Researcher: The target is an ArsR family transcriptional regulator from Ferrovibrio. The site mixes leucines, a valine and a proline with charged side chains, so how does a binder cover the greasy parts while accommodating the charges?

The target sequence is MSSFDQTIAEHRRLAILRVLTKAPGHSANCSLLTDATNHLGVAGTRDQVRGDMRWLSDQGLVTLEELRHLLVARITQAGVDVAGGLSRRDGVKKPSPADSL

The starting 92-residue minibinder is DKEIDEALIDALFGSPGEYGAKDLGDPKDAEEVRKEARSLFYKAIKSGNKKDYEKVKKLFTKIYKKNKDKLSEEKQEQIKDYIEFFQYLINN

In silico complex, binder last:
């Protein structure tokens, strides 16, 4: 994975967590997450988002379930803390004050 | 944070440019659907209760039934996936 690709993945992971904090039930399937993160201007294919969802689950930041062949993530409290900048996790972009505005 | 809300709305219900006359017929109807969707979405987030999740599911069901013959197969599947997702939220 290139340094550029790693930087994009870190940005996309933060976007995923932020979307999940606002989503109904703090949950979203991979289709919703892909569409929402692209609407935020963070590039990602369905496969890249699925990879990030699995990575985030391995870190304890989300839990995963499969529904109708779509991967569903639910954010954990640890994930909420990372999304809000209360905790730091290598592999997730650190939120800045500009991200909050 | 309002950017996140708009991204969720656009992902769930489409932007006016994506769903206008082609997907929902009259652009005026598409805008009315977006207004209703926004209201239901914010209410469901705020309350977190099953009754409000059911209202969102019903909205997607109406969109599907009213527009089935006008929607691409891809869009039909997307809407069915959202209907099932809100049913999952209701059950859990």
């Amino acid at each position: 994975m290139s340094s550029f690709d790693q930087t994009i993945a870190e940005h996309r992971r933060l976007a995923i967590l932020r979307v999940l904090t606002k989503a109904p039930g703090h949950s979203a399937n991979c289709s919703l997450l892909t569409d929402a993160t692209n609407h935020l201007g963070v590039a990602g294919t369905r496969d890249q988002v699925r990879g990030d969802m699995r990575w985030l689950s391995d870190q304890g930041l989300v839990t995963l379930e499969e529904l109708r062949h779509l991967l569903v993530a639910r954010i954990t409290q640890a994930g909420v803390d990372v999304a809000g900048g209360l905790s730091r996790r290598d592999g997730v972009k650190k939120p800045s004050p500009a991200d909050s505005l | 944070d309002k950017e996140i809300d708009e991204a969720l709305i656009d992902a769930l219900f489409g932007s006016p440019g994506e769903y206008g006359a082609k997907d929902l017929g009259d652009p005026k109807d598409a805008e009315e659907v977006r207004k209703e969707a926004r209201s239901l979405f914010y209410k469901a987030i705020k309350s977190g209760n099953k009754k409000d999740y059911e209202k969102v599911k019903k909205l997607f069901t109406k969109i599907y039934k009213k527009n089935k013959d006008k929607l691409s197969e891809e869009k039909q599947e997307q809407i069915k996936d959202y209907i099932e997702f809100f049913q999952y939220l209701i059950n859990n």

Modeller: Its first helix lies against target V19, K22, L32 and L40, its fourth reaches target L67 and R68, and several side chains surround target P24. All structures and changes in binding here are computed, not measured.

Researcher: Mutations always name binder residues. What about K80R/E84D? K80 has no steady contact, while E84 forms a salt bridge with target R68.

Modeller: Predicted binding is about the same, so the working design stays. R80 makes no steady contact either, and the shorter D84 only grazes R68. That bridge may contribute little.

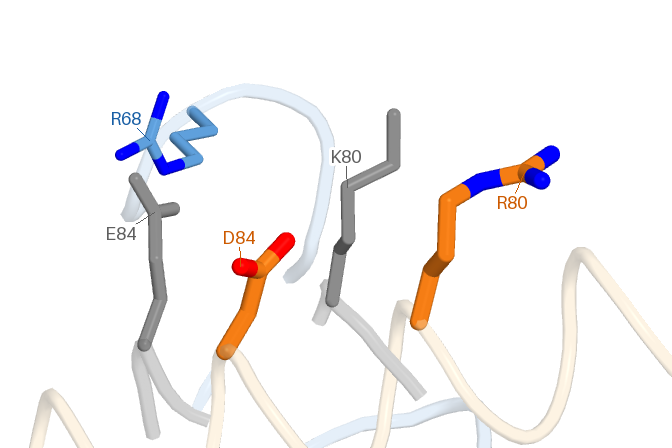
K80R/E84D with target R68; close-ups show old side chains in gray, new ones in orange and target residues in blue. The close-ups each come from a single predicted structure, whose polar contacts are dashed; a bond that most other predictions lack is treated as absent in the text.

Researcher: And E3D/A11L? E3 rests on target L40, and A11 on target D35 and A36.

Modeller: This candidate is predicted to bind more weakly, with no reliable placement on the target. Leucine may crowd the space alanine fits, though E3D could also matter.

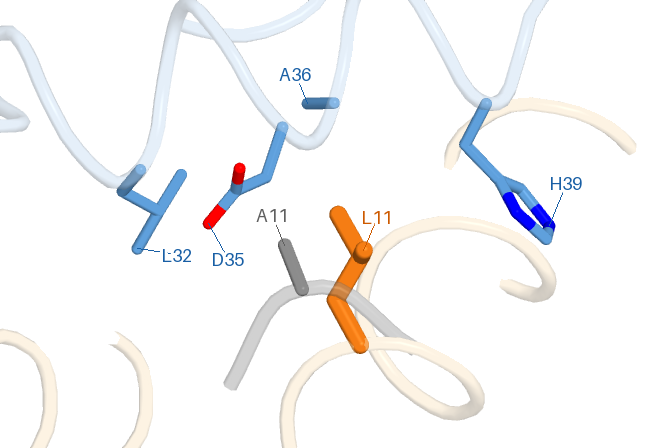
A11L with target L32, D35, A36 and H39.

Researcher: Take L8A/Y88M. L8 sits among target V19, K22, A23 and L32; Y88 touches target L67 and hydrogen-bonds to target E65.

Modeller: Predicted binding is much weaker, and the binding arrangement is uncertain. Alanine would leave a nonpolar gap and methionine lacks tyrosine's hydroxyl, but their effects cannot be separated.

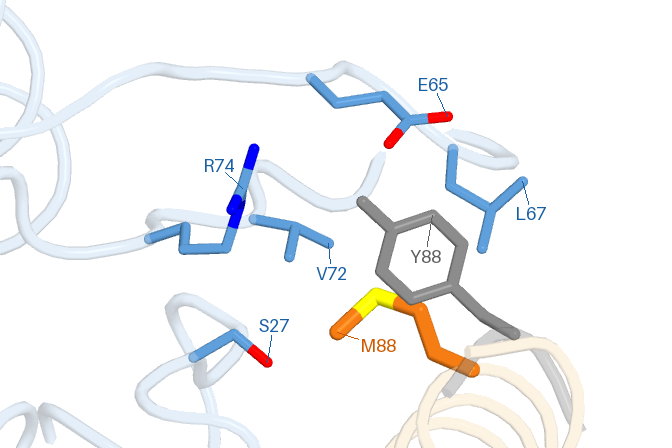
Y88M with target S27, E65, L67, V72 and R74.

Researcher: L8E/D81S alters that same leucine, plus an aspartate touching target L70.

Modeller: It is predicted to bind far more weakly, without a dependable pose. Burying a carboxylate among nonpolar groups is a plausible cost, and D81S may add to it.

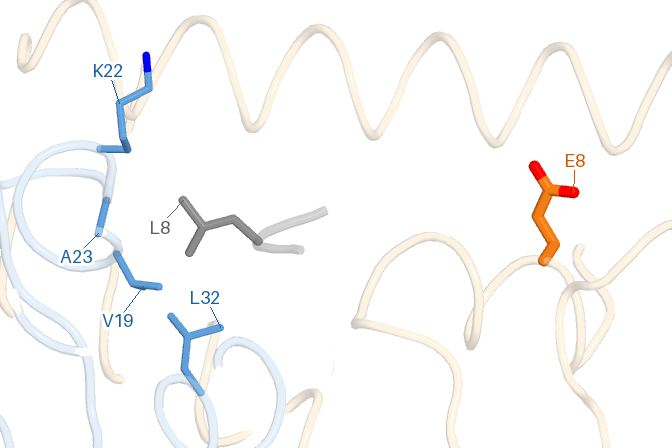
L8E laid onto the working design's pose, with target V19, K22, A23 and L32.

Researcher: How about A11L/F85I? A11 meets target D35 and A36, and F85 covers target S27 and A28.

Modeller: The prediction is weaker binding, with no trustworthy pose. Both candidates carrying A11L fall back, which suggests crowding there, although losing the flat phenylalanine ring could also hurt.

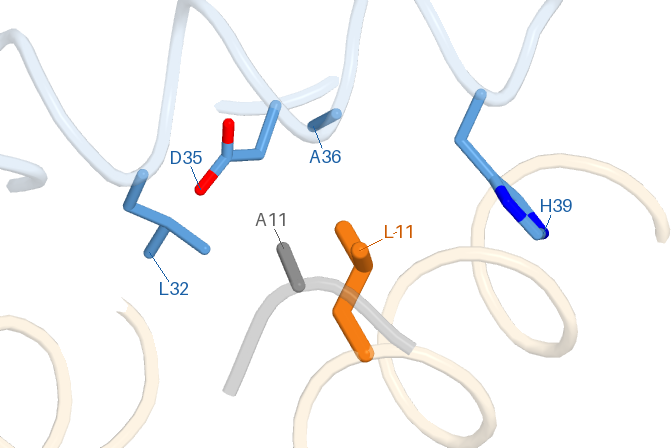
A11L with target L32, D35, A36 and H39.

Researcher: Consider E3P/E84D, replacing the glutamates against target L40 and R68.

Modeller: This is predicted to bind more tightly and becomes the working design. P3 only brushes L40, D84 keeps the R68 bridge, and binder D81 gains hydrogen bonds to target N29 and S31. Proline may steady the start of the first helix. E84D's earlier neutral pairing hints at that, but neither mutation is isolated.

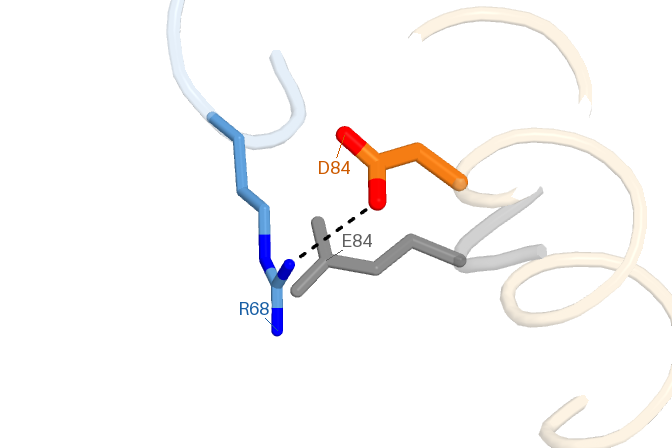
E84D with target R68.

Researcher: What does I4L do? I4 nestles against target R18, V19, K22 and L40.

Modeller: It weakens predicted binding. Leucine keeps the other contacts but loses V19. The two side chains are isomers, so the position of the branch probably matters.

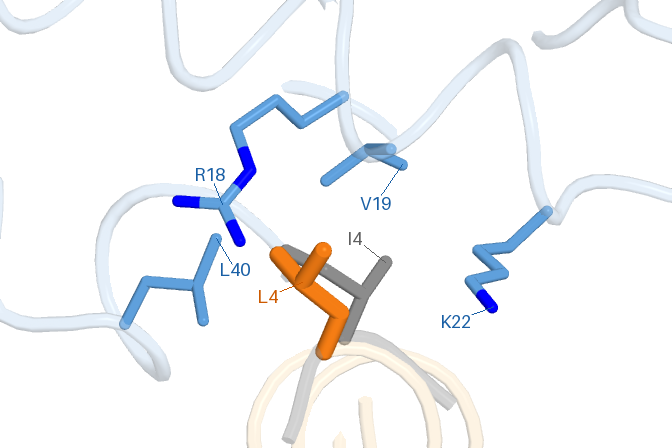
I4L with target R18, V19, K22 and L40.

Researcher: I4V/L12G changes that isoleucine along with L12, which leans on target L32.

Modeller: The pair is predicted to bind much more weakly. V4 retains isoleucine's partners, but G12 hardly reaches L32, and binder F41 loses target P24. Glycine is the likelier cause, removing nonpolar surface and loosening a helix, though the smaller valine may contribute.

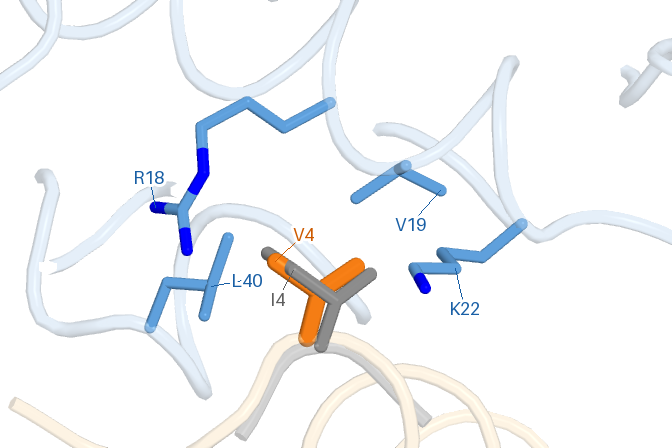
I4V with target R18, V19, K22 and L40.

Researcher: And F85L/Y88R? Here F85 touches target P24, S27, A28 and L32. Y88 lies on target L67 and V72 and hydrogen-bonds to E65.

Modeller: Weaker binding is predicted. L85 only skims target A28, N29 and L32, and binder Q78 loses its hydrogen bond to target D35. R88 keeps the packing and forms a salt bridge with E65, but sits near positive target R74. Repulsion and poorer coverage may outweigh the bridge.

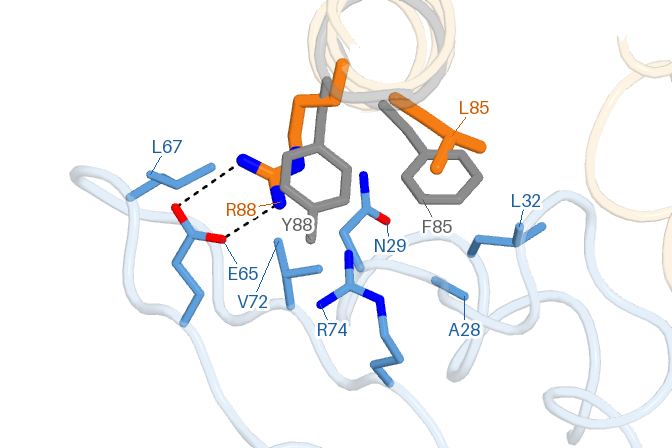
F85L/Y88R with target A28, N29, L32, E65, L67, V72 and R74.

Researcher: I45V trims a second-helix residue that contacts target P24.

Modeller: The candidate is predicted to bind more tightly, so it is carried forward. Valine still touches P24. A smaller side chain may fit better around the ring, but the contacts don't show why.

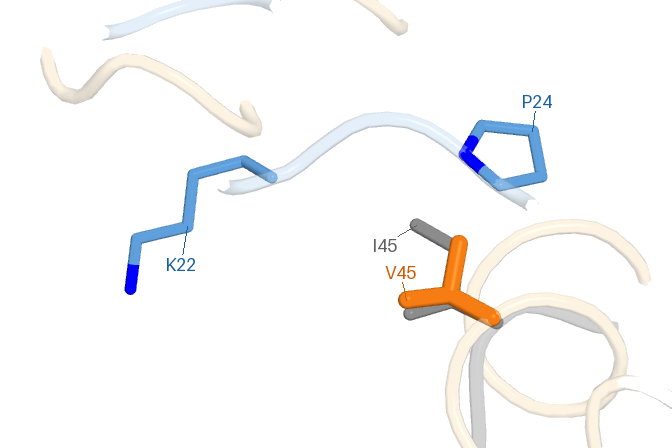
I45V with target K22 and P24.

Researcher: What about E31K/Q78S? E31 has no steady partner, and Q78 hydrogen-bonds to target D35.

Modeller: Predicted binding tightens, and both mutations join the working design. Binder K31 has no steady partner either, while S78 just brushes target S31 and D35. The glutamine's bond seems dispensable, but the contacts don't explain the gain.

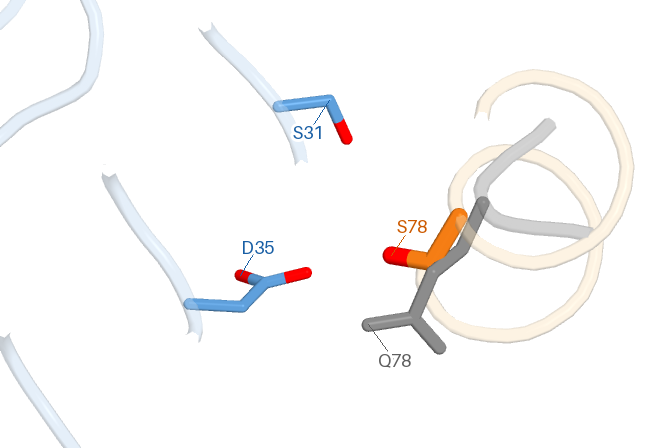
Q78S with target S31 and D35.

Researcher: A37G changes a second-helix alanine with no steady target contact.

Modeller: It is predicted to bind more tightly and is kept. Glycine makes no steady contact either, so any effect is presumably indirect, perhaps through how the binder's helices settle together.

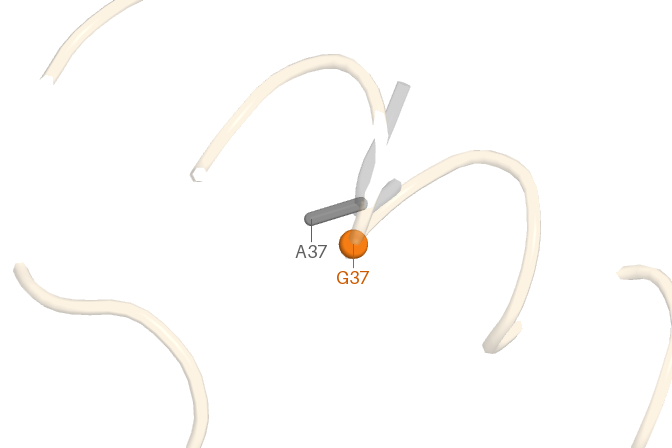
A37G, with no target residue close enough to draw.

Researcher: Take K2D/G17L. K2 hydrogen-bonds to the backbone of target H39, while G17 is a loop residue without steady contact.

Modeller: Binding is predicted to be far weaker. Neither new residue holds the target, and the pose shifts: binder I4 loses target R18, V19 and K22, although binder D5 gains a salt bridge with K22. The lost hydrogen bond or a less flexible loop could be responsible.

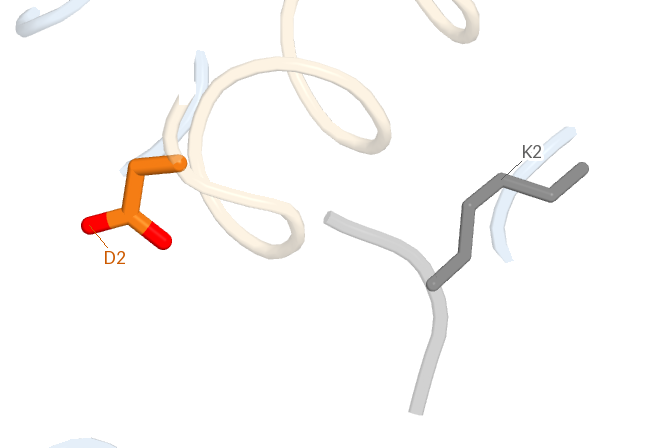
K2D with the old binder laid onto the new pose and no target residue close enough to draw.

Researcher: And L89A, where the leucine presses on target P24?

Modeller: That mutation alone is predicted to make binding much weaker. Alanine scarcely reaches P24, and binder F86 loses it too, though binder F85 picks it up. Leucine's bulk appears to hold the nonpolar cluster around this proline together.

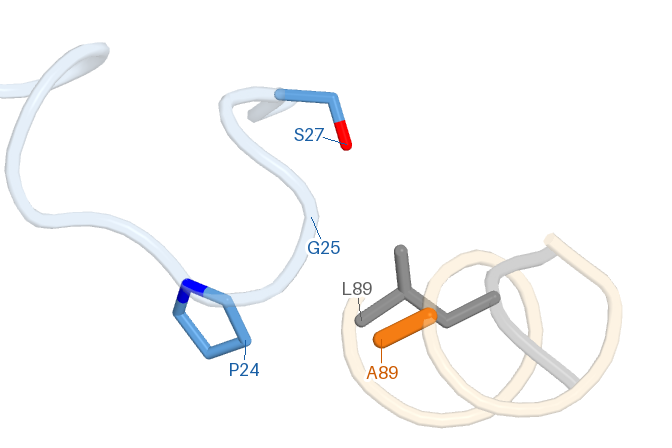
L89A with target P24, G25 and S27.

Researcher: A7S/F41Y adds hydroxyls to residues touching target L40 and P24, respectively.

Modeller: It is predicted to bind more weakly. Both contacts persist and S7 adds target A36, but binder I4 and L8 lose target K22. Neither hydroxyl gains a hydrogen bond to the target, so burying either may be costly.

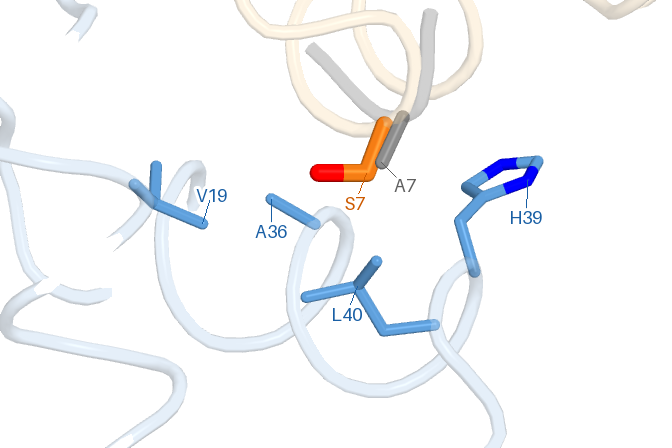
A7S with target V19, A36, H39 and L40.

Researcher: D10N neutralizes the aspartate lying against target H39. What follows?

Modeller: Predicted binding weakens, even though N10 keeps the contact and adds a hydrogen bond to H39 involving the backbone. The negative charge may suit the histidine's surroundings, and an extra bond need not repay its loss.

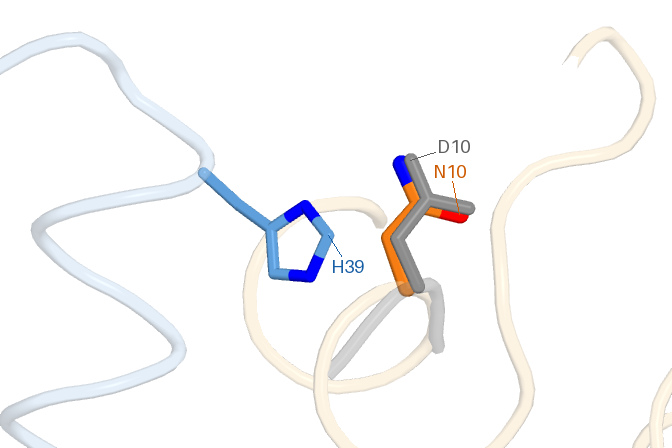
D10N with target H39.

Researcher: What about L8E/V45P? L8 fills the patch of target V19, K22, A23 and L32, and V45 touches target P24.

Modeller: This is predicted to bind far more weakly, and the pose moves. E8 forms a salt bridge with target R18 but leaves A23 and L32, P45 has no steady contact, and binder I4 loses most of its partners. The charge probably disrupts the nonpolar patch, and proline may distort the second helix.

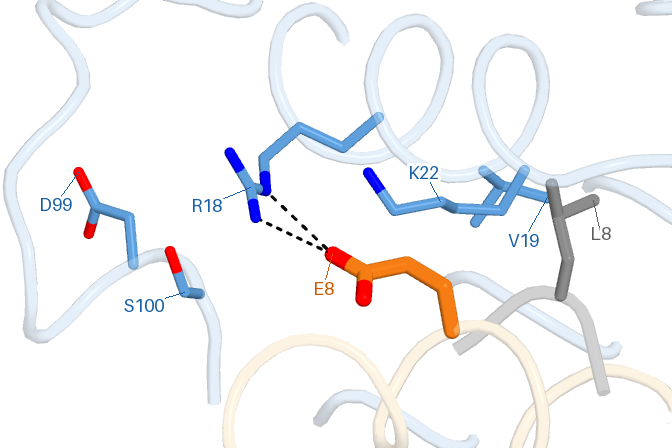
L8E with the old binder laid onto the new pose, showing target R18, V19, K22, D99 and S100.

Researcher: Which design comes out best overall?

Modeller: The one carrying E3P/E31K/A37G/I45V/Q78S/E84D. It is predicted to bind much more tightly than the start, with a confidently modelled interface.

Its sequence is DKPIDEALIDALFGSPGEYGAKDLGDPKDAKEVRKEGRSLFYKAVKSGNKKDYEKVKKLFTKIYKKNKDKLSEEKQESIKDYIDFFQYLINN

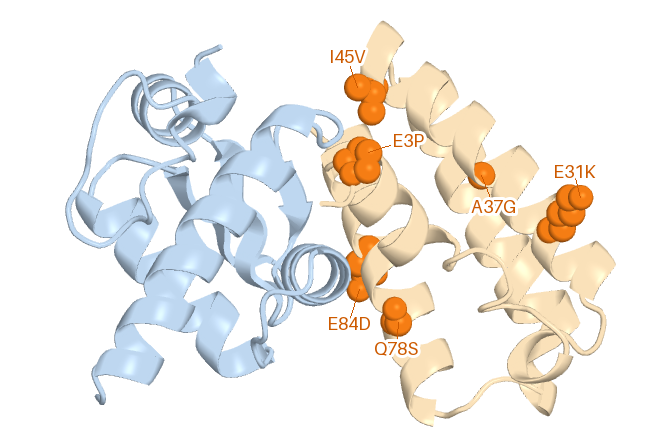
The final complex, with the target pale blue, the binder pale orange and side chains that differ from the start as orange spheres.

Researcher: So what does this target want from a binder?

Modeller: The predictions favor two well-fitted nonpolar patches. Binder I4, L8 and L12 cover the surface around target V19, L32 and L40, with small alanines at 7 and 11. Binder F41, V45, Y53, F86 and L89 surround target P24, while aromatic F85 and Y88 extend toward target A28 and L67. Single mutations support isoleucine over leucine at 4, valine over isoleucine at 45, leucine over alanine at 89 and, away from the interface, glycine at 37.

At the rim, the predictions favor keeping binder K2 and D10 by target H39, D81 by target S31 and R46, and D84 by target R68. They argue against shrinking L89 and, less certainly because the mutations come in pairs, against shrinking L8 or L12, charging position 8, enlarging A11 or replacing the aromatics. A new salt bridge or hydrogen bond does not by itself bring tighter predicted binding.